Nanobody mutations against a Bacteroidota response regulator

The target was a response regulator from Bacteroidota, possibly a single domain of it: MMKQILLIDDDAIINYLHSHILRSKFPTIPIIVFENGLKALEYLNNNGTFSYLIFLDINMPIMSGWEFLEAVSTENTDLDLQIHLVTSSIDPADKLKAKQYPLVFSYLVKPLRVKDLTHLPHL

The starting nanobody, numbered sequentially rather than by an antibody scheme: QVQLQESGGGLVEAGGSLRLSCLGSGLDDGIGSTGWFRQAPGKEREFVASIKKNSGRTNYADSVKGRFTISRDNAKNTVYLQMSSLKPEDTAVYYCAGVASGYTLVWGQGTQVTVSS

Every structure and binding effect described here was computed, not measured.

The first mutant combined p.Ile31Lys, p.Asn59Trp and p.Val99Tyr, and was a far poorer predicted binder than the starting baseline. In CDR2, the original Asn59 lay against target Ile14 and Lys110 and hydrogen-bonded to target Ser88, while Val99 in CDR3 touched target Ala12 and Ile13. Two aromatic rings may have crowded these sites, but the mutant could not be placed reliably on the target, so the cause remained uncertain.

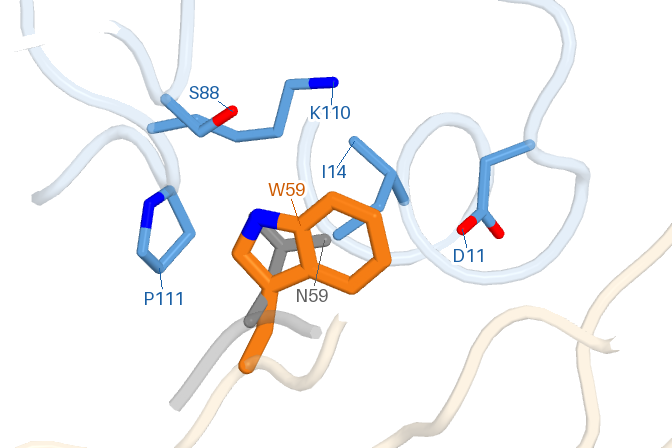
Binder p.Asn59Trp near target Ile14, Ser88 and Lys110, with the old side chain in gray, the new one in orange and target residues in blue. The close-ups each come from a single predicted structure, whose polar contacts are dashed; a bond that most other predictions lack is treated as absent in the text.

With p.Ala97Val, at the base of CDR3, predicted affinity was much higher. Alanine had only grazed target Ile13, whereas valine rested against it, probably filling space beside this hydrophobic side chain. Binder Tyr103 also traded its hydrogen bond to target Glu35 for bonds to target Asn15 and the Asp9 backbone. This mutant became the baseline.

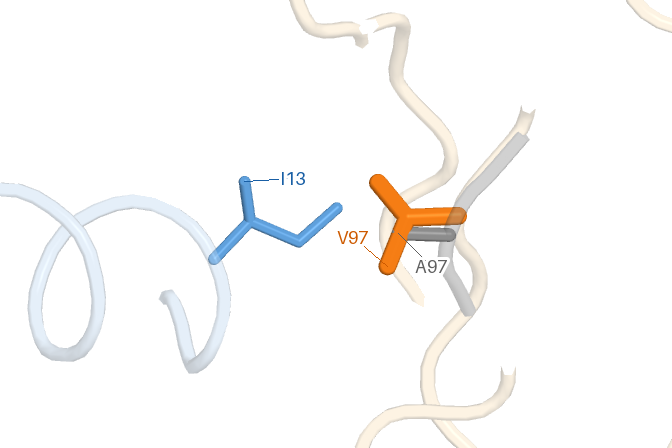
Binder p.Ala97Val beside target Ile13.

The pair p.Ser33Thr and p.Gly102Lys was expected to hurt badly. In CDR1, Ser33 had hydrogen-bonded to target Asp11; threonine instead pressed against Asp11 and Ile13. The new CDR3 lysine sat near target Lys39, where like charges could repel, and binder Tyr103 lost its bond to the target Asp9 backbone. Either mutation could have been responsible.

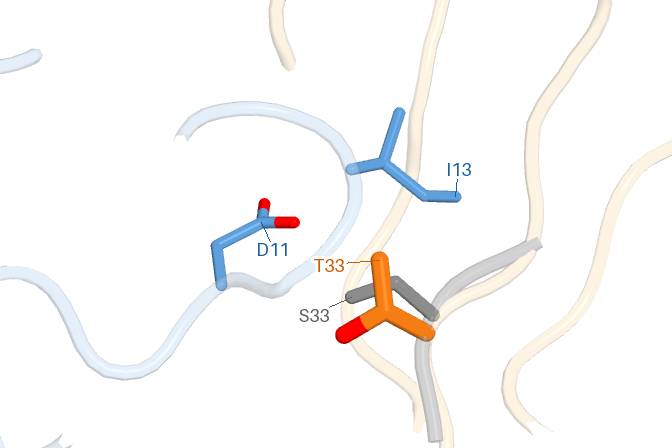
Binder p.Ser33Thr with target Asp11 and Ile13.

A mutant carrying p.Ser33Thr, p.Asn59Thr and p.Gly102Lys was far inferior by the score. Binder Thr33 again lacked the bond to target Asp11, and binder Thr59 gave up the bond to target Ser88 while reaching Pro111. Binder Lys102 found no stable partner this time, which suggested that charge repulsion was not the whole explanation.

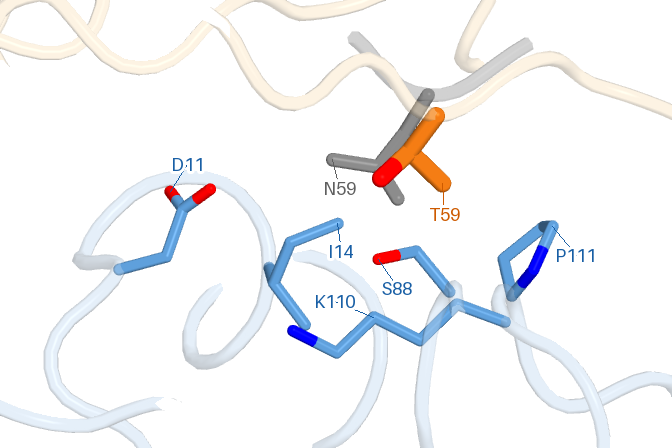
Binder p.Asn59Thr near target Ile14, Ser88, Lys110 and Pro111.

Combining p.Ser33Thr, p.Lys52Asn and p.Tyr103Phe gave a much poorer predicted binder. The mutations removed the salt bridge from CDR2 Lys52 to target Asp10, along with the hydroxyl of Tyr103, a CDR3 residue bonded to target Asp9, Ala12 and Asn15. No dependable model of the complex emerged to show whether those losses mattered.

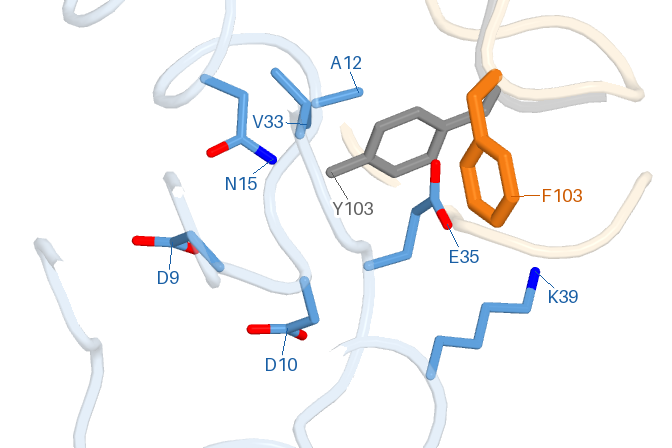
Binder p.Tyr103Phe among target Asp9, Ala12, Asn15 and Glu35.

Predicted affinity was also far lower with p.Ser33Ile, p.Asn59Gly and p.Val99Ala. This set took away the binder side chains that hydrogen-bonded to target Asp11 and Ser88, and trimmed one lying against target Ala12 and Ile13. The binding geometry was too uncertain to single out a cause.

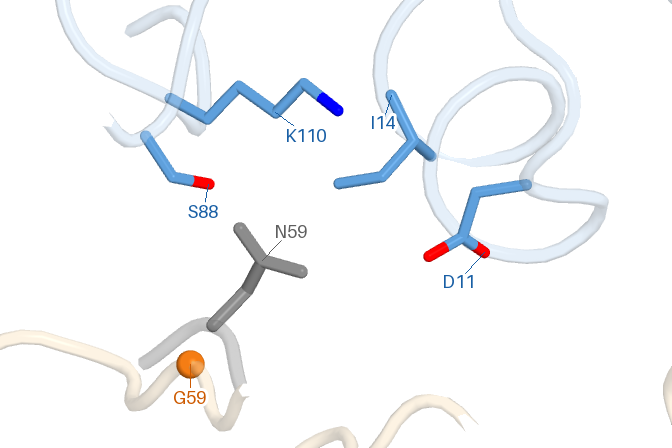
Binder p.Asn59Gly near target Ile14, Ser88 and Lys110.

Two CDR2 mutations, p.Lys52Asn and p.Arg57Tyr, together made a better predicted binder. Binder Asn52 replaced the salt bridge to target Asp10 with a hydrogen bond, so a neutral partner appeared sufficient for this acidic loop. Binder Tyr57 kept the arginine's contact with target Asn59 and added target Ser88, perhaps because its ring offered a broader surface. Their contributions were not separated, and both joined Val97 in the baseline.

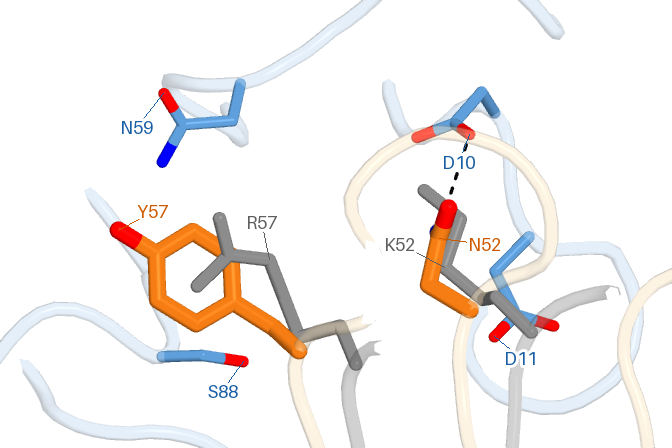
Binder p.Lys52Asn and p.Arg57Tyr with target Asp10, Asp11, Asn59 and Ser88.

The mutant with p.Asn59Thr and p.Thr104Ile was inferior by the score. Binder Thr59 exchanged the hydrogen bond to target Ser88 for contacts with Ile14 and Pro111, while framework Phe47 lost its own contact with target Pro111. Position 104 in CDR3 did not engage the target as either threonine or isoleucine. The baseline was kept.

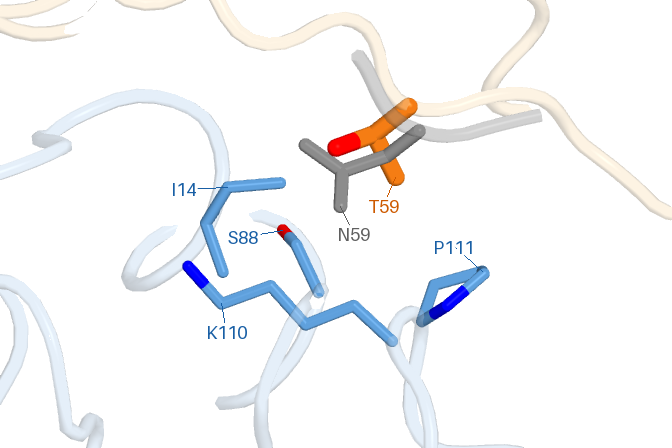
Binder p.Asn59Thr beside target Ile14, Ser88, Lys110 and Pro111.

Pairing p.Tyr103Phe with p.Thr104Ile left predicted affinity about the same. Phenylalanine made none of the tyrosine's hydrogen bonds, but its ring stayed against target Ala12 and Glu35. Binder Ile104 again had no lasting contact. The bonds therefore seemed to contribute little overall, possibly because polar groups can bond with water instead.

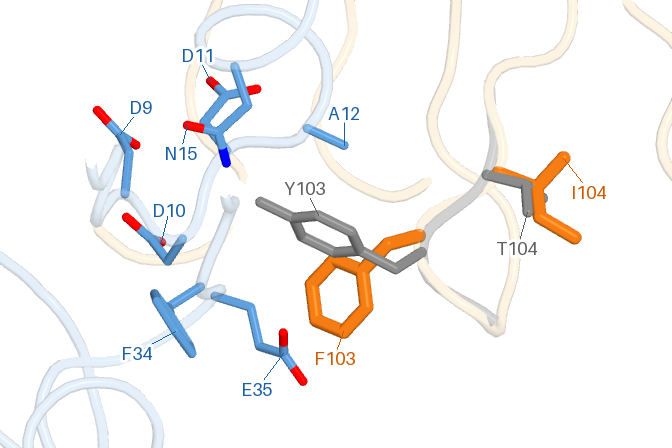
Binder p.Tyr103Phe and p.Thr104Ile near target Asp9, Ala12, Asn15 and Glu35.

On its own, p.Ser33Thr gave a far poorer predicted binder. In this baseline the serine only brushed target Asp11 and Ile13, and threonine pressed more closely on Asp11. A methyl branch so near the backbone may have fitted poorly beside that aspartate. The result also made Thr33 a plausible contributor to the earlier losses in mutants that carried it.

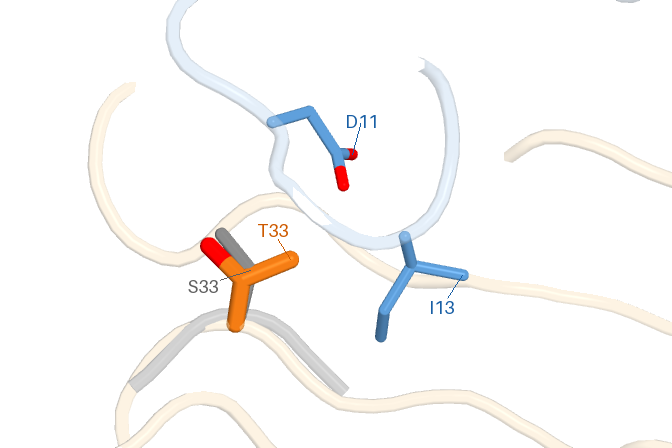
Binder p.Ser33Thr next to target Asp11 and Ile13.

Together, p.Gly102Lys and p.Leu105Ala were expected to hurt substantially. Leu105 in CDR3 had spanned Ala12, Ile13 and Tyr16 on the target helix, and alanine reached only Tyr16. Binder Lys102 made just a glancing contact with target Glu35, and binder Tyr57 lost its contact with target Ser88. Reduced hydrophobic coverage of the helix was a likely cause, though it was not isolated.

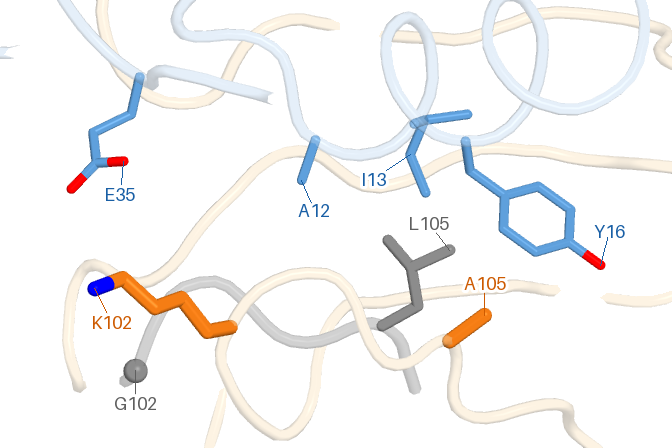
Binder p.Leu105Ala and p.Gly102Lys with target Ala12, Ile13, Tyr16 and Glu35.

The single mutation p.Tyr103Phe was roughly level with the baseline by the score. Once more the hydrogen bonds to target Asp9, Ala12 and Asn15 disappeared, while the ring stayed on Ala12 and Glu35. This supported the inference that the hydroxyl was dispensable. With nothing gained, the baseline kept tyrosine.

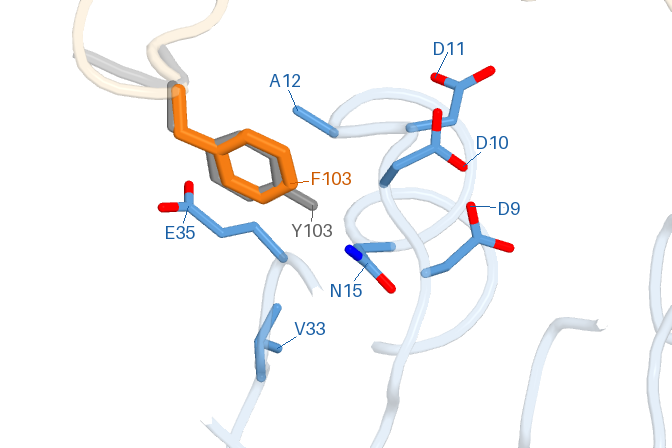
Binder p.Tyr103Phe near target Asp9, Ala12, Asn15 and Glu35.

Predicted affinity hardly moved with p.Ser33Gln and p.Tyr103Phe. Binder Gln33 lay along target Asp11 and hydrogen-bonded to it, and binder Phe103 covered target Asp10, Asp11, Ala12 and Glu35. Since the larger glutamine was tolerated here, threonine's trouble at position 33 probably came from its branched shape rather than its size. Neither mutation was retained.

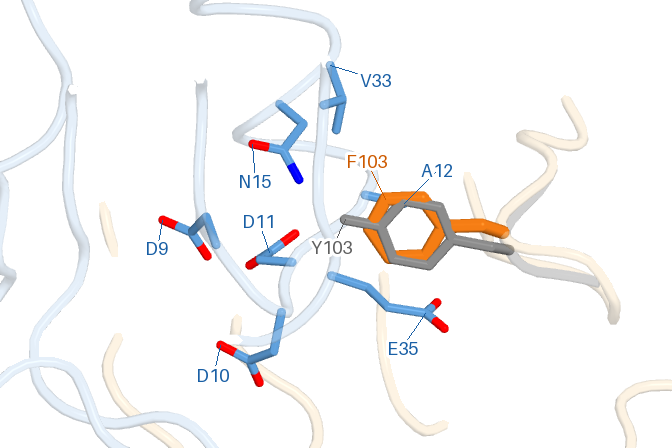
Binder p.Tyr103Phe with target Asp10, Asp11, Ala12 and Glu35.

The combination of p.Gly32Arg, p.Asn59Thr and p.Gly102Lys was far inferior by the score. Neither binder glycine had been in steady contact with the target, and the complex could not be modelled convincingly. Long charged side chains might have changed the shape of CDR1 or CDR3, but there were no contacts with which to check that idea.

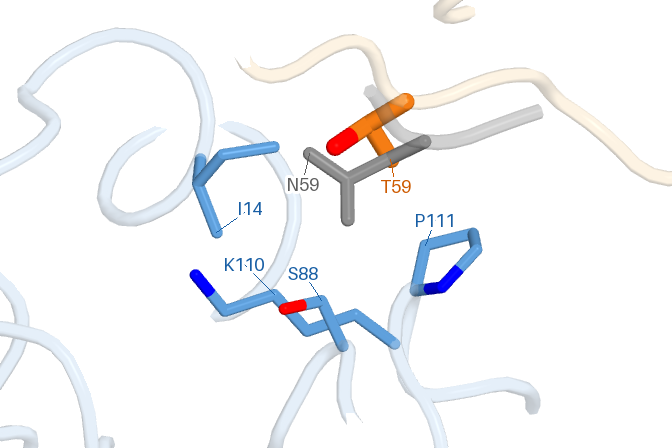
Binder p.Asn59Thr near target Ile14, Ser88, Lys110 and Pro111.

Introducing p.Thr34His, p.Ser50Thr and p.Val97Leu lowered predicted affinity sharply. All three binder positions bordered target Ile13: His34 still only skimmed it, Thr50 moved into contact, and Leu97 touched it as valine had. Enlarging them all at once may have overfilled that space. Framework Lys65 also came near target Arg113, adding a possible repulsion.

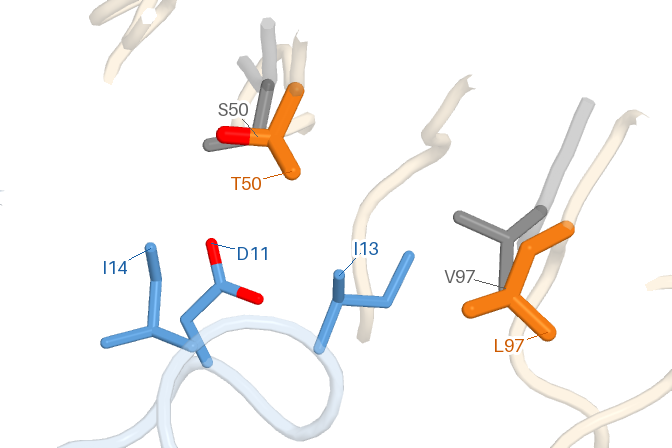
Binder p.Ser50Thr and p.Val97Leu around target Asp11, Ile13 and Ile14.

The CDR3 mutant with p.Val99Gly, p.Gly102Lys and p.Thr104Ile was a better predicted binder. Gly99 gave up most of the valine's contact with target Ala12 and Ile13, and Ile104 lightly touched Ala12. Binder Lys102 now lay against target Glu35, with its backbone hydrogen-bonded to Glu35 and Asn15. Binder Tyr103 left target Asp9, Asp10 and Asp11, while binder Phe47 and Ser50 closed on target Ile13 and binder Asn52 gained a bond to target Asp11.

Every earlier mutant containing Lys102 had fared poorly, so its value may have depended on context. Glycine at position 99 could have let the loop settle differently, although no mutant tested it alone. All three mutations entered the baseline.

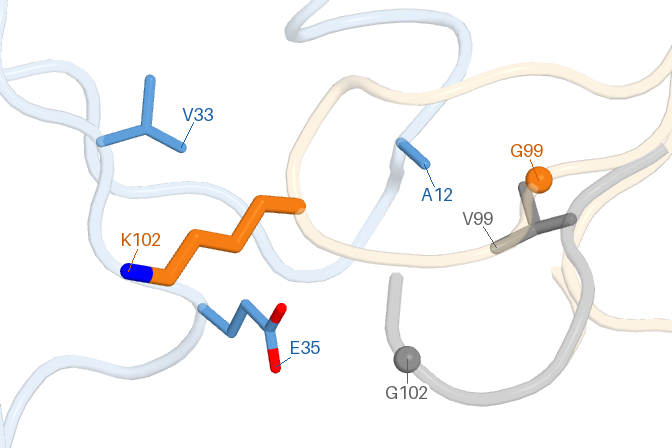
Binder p.Gly102Lys and p.Val99Gly near target Ala12, Val33 and Glu35, with the old binder laid onto the new pose.

With p.Ser33Thr, p.Asn59Thr and p.Leu105Ala, predicted affinity was far lower. Binder Ala105 lost hold of the target helix, and binder Thr59 touched only target Pro111. Binder Thr33 did hydrogen-bond to target Asp11, but binder Asn52 lost its bond to that residue, Asn54 its bond to target Asp10, and Lys102 its bond to target Asn15. Both the branch at position 33 and the missing leucine were plausible causes.

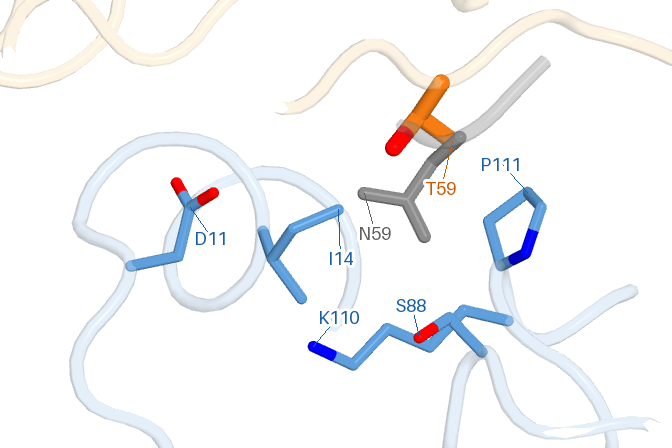
Binder p.Asn59Thr among target Ile14, Ser88, Lys110 and Pro111.

Alone, p.Asn59Thr was expected neither to help nor to hurt. Threonine kept the contacts with target Ile14 and Lys110 and added Pro111, which may have offset the lost hydrogen bonds from this position to target Ser88 and from binder Asn54 to target Asp10. It was thus tolerated here, despite appearing in several poorer combinations. The baseline kept asparagine.

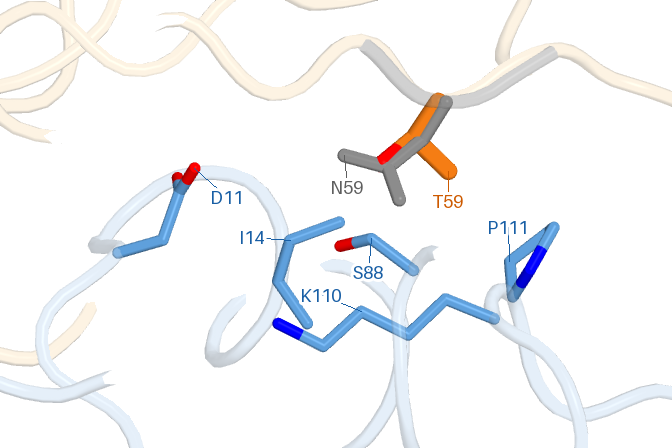
Binder p.Asn59Thr with target Ile14, Ser88, Lys110 and Pro111.

The best design carried p.Lys52Asn, p.Arg57Tyr, p.Ala97Val, p.Val99Gly, p.Gly102Lys and p.Thr104Ile. It was a far better predicted binder than the starting nanobody, and its interface was modelled with confidence.

Its sequence was: QVQLQESGGGLVEAGGSLRLSCLGSGLDDGIGSTGWFRQAPGKEREFVASINKNSGYTNYADSVKGRFTISRDNAKNTVYLQMSSLKPEDTAVYYCVGGASKYILVWGQGTQVTVSS

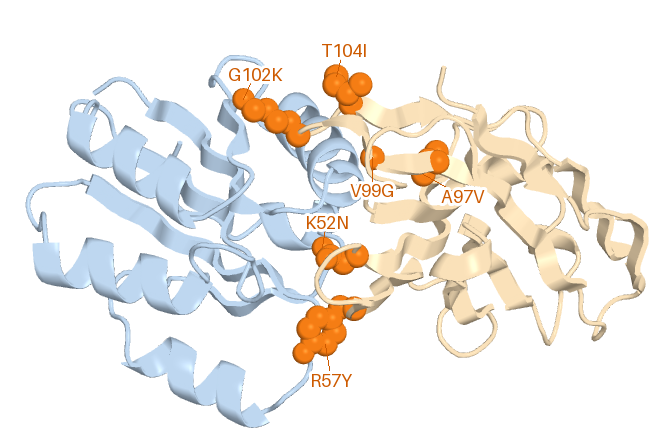
The whole final complex, with the target in pale blue, the binder in pale orange and side chains that differ from the start as orange spheres.

Overall, the predictions favored close hydrophobic coverage of the target helix bearing Ala12, Ile13, Tyr16 and Leu17. Binder Phe47, Ser50, Val97 and Leu105 surrounded target Ile13, while binder Phe37, Tyr103, Leu105 and Trp107 met target Tyr16. Valine at binder position 97 was the only large gain traced to a single mutation.

Around that core, the favored design offered neutral hydrogen-bonding side chains, Asn52 and Asn54, to target Asp10 and Asp11, and the Tyr57 ring to target Asn59 and Ser88. Binder position 59 accepted asparagine or threonine against target Ile14 and Lys110, and framework Asp62 formed a salt bridge with target Arg113. Binder Lys102 engaged target Asn15 and Glu35 in the company of Gly99 and Ile104. At binder position 103, either tyrosine or phenylalanine served before CDR3 was remodelled.

The predictions argued most clearly against threonine at binder position 33, where serine or glutamine was tolerated. On evidence from combined mutations only, they also disfavored shortening binder Leu105, enlarging several side chains around target Ile13 at once, and introducing Lys102 without the accompanying CDR3 changes.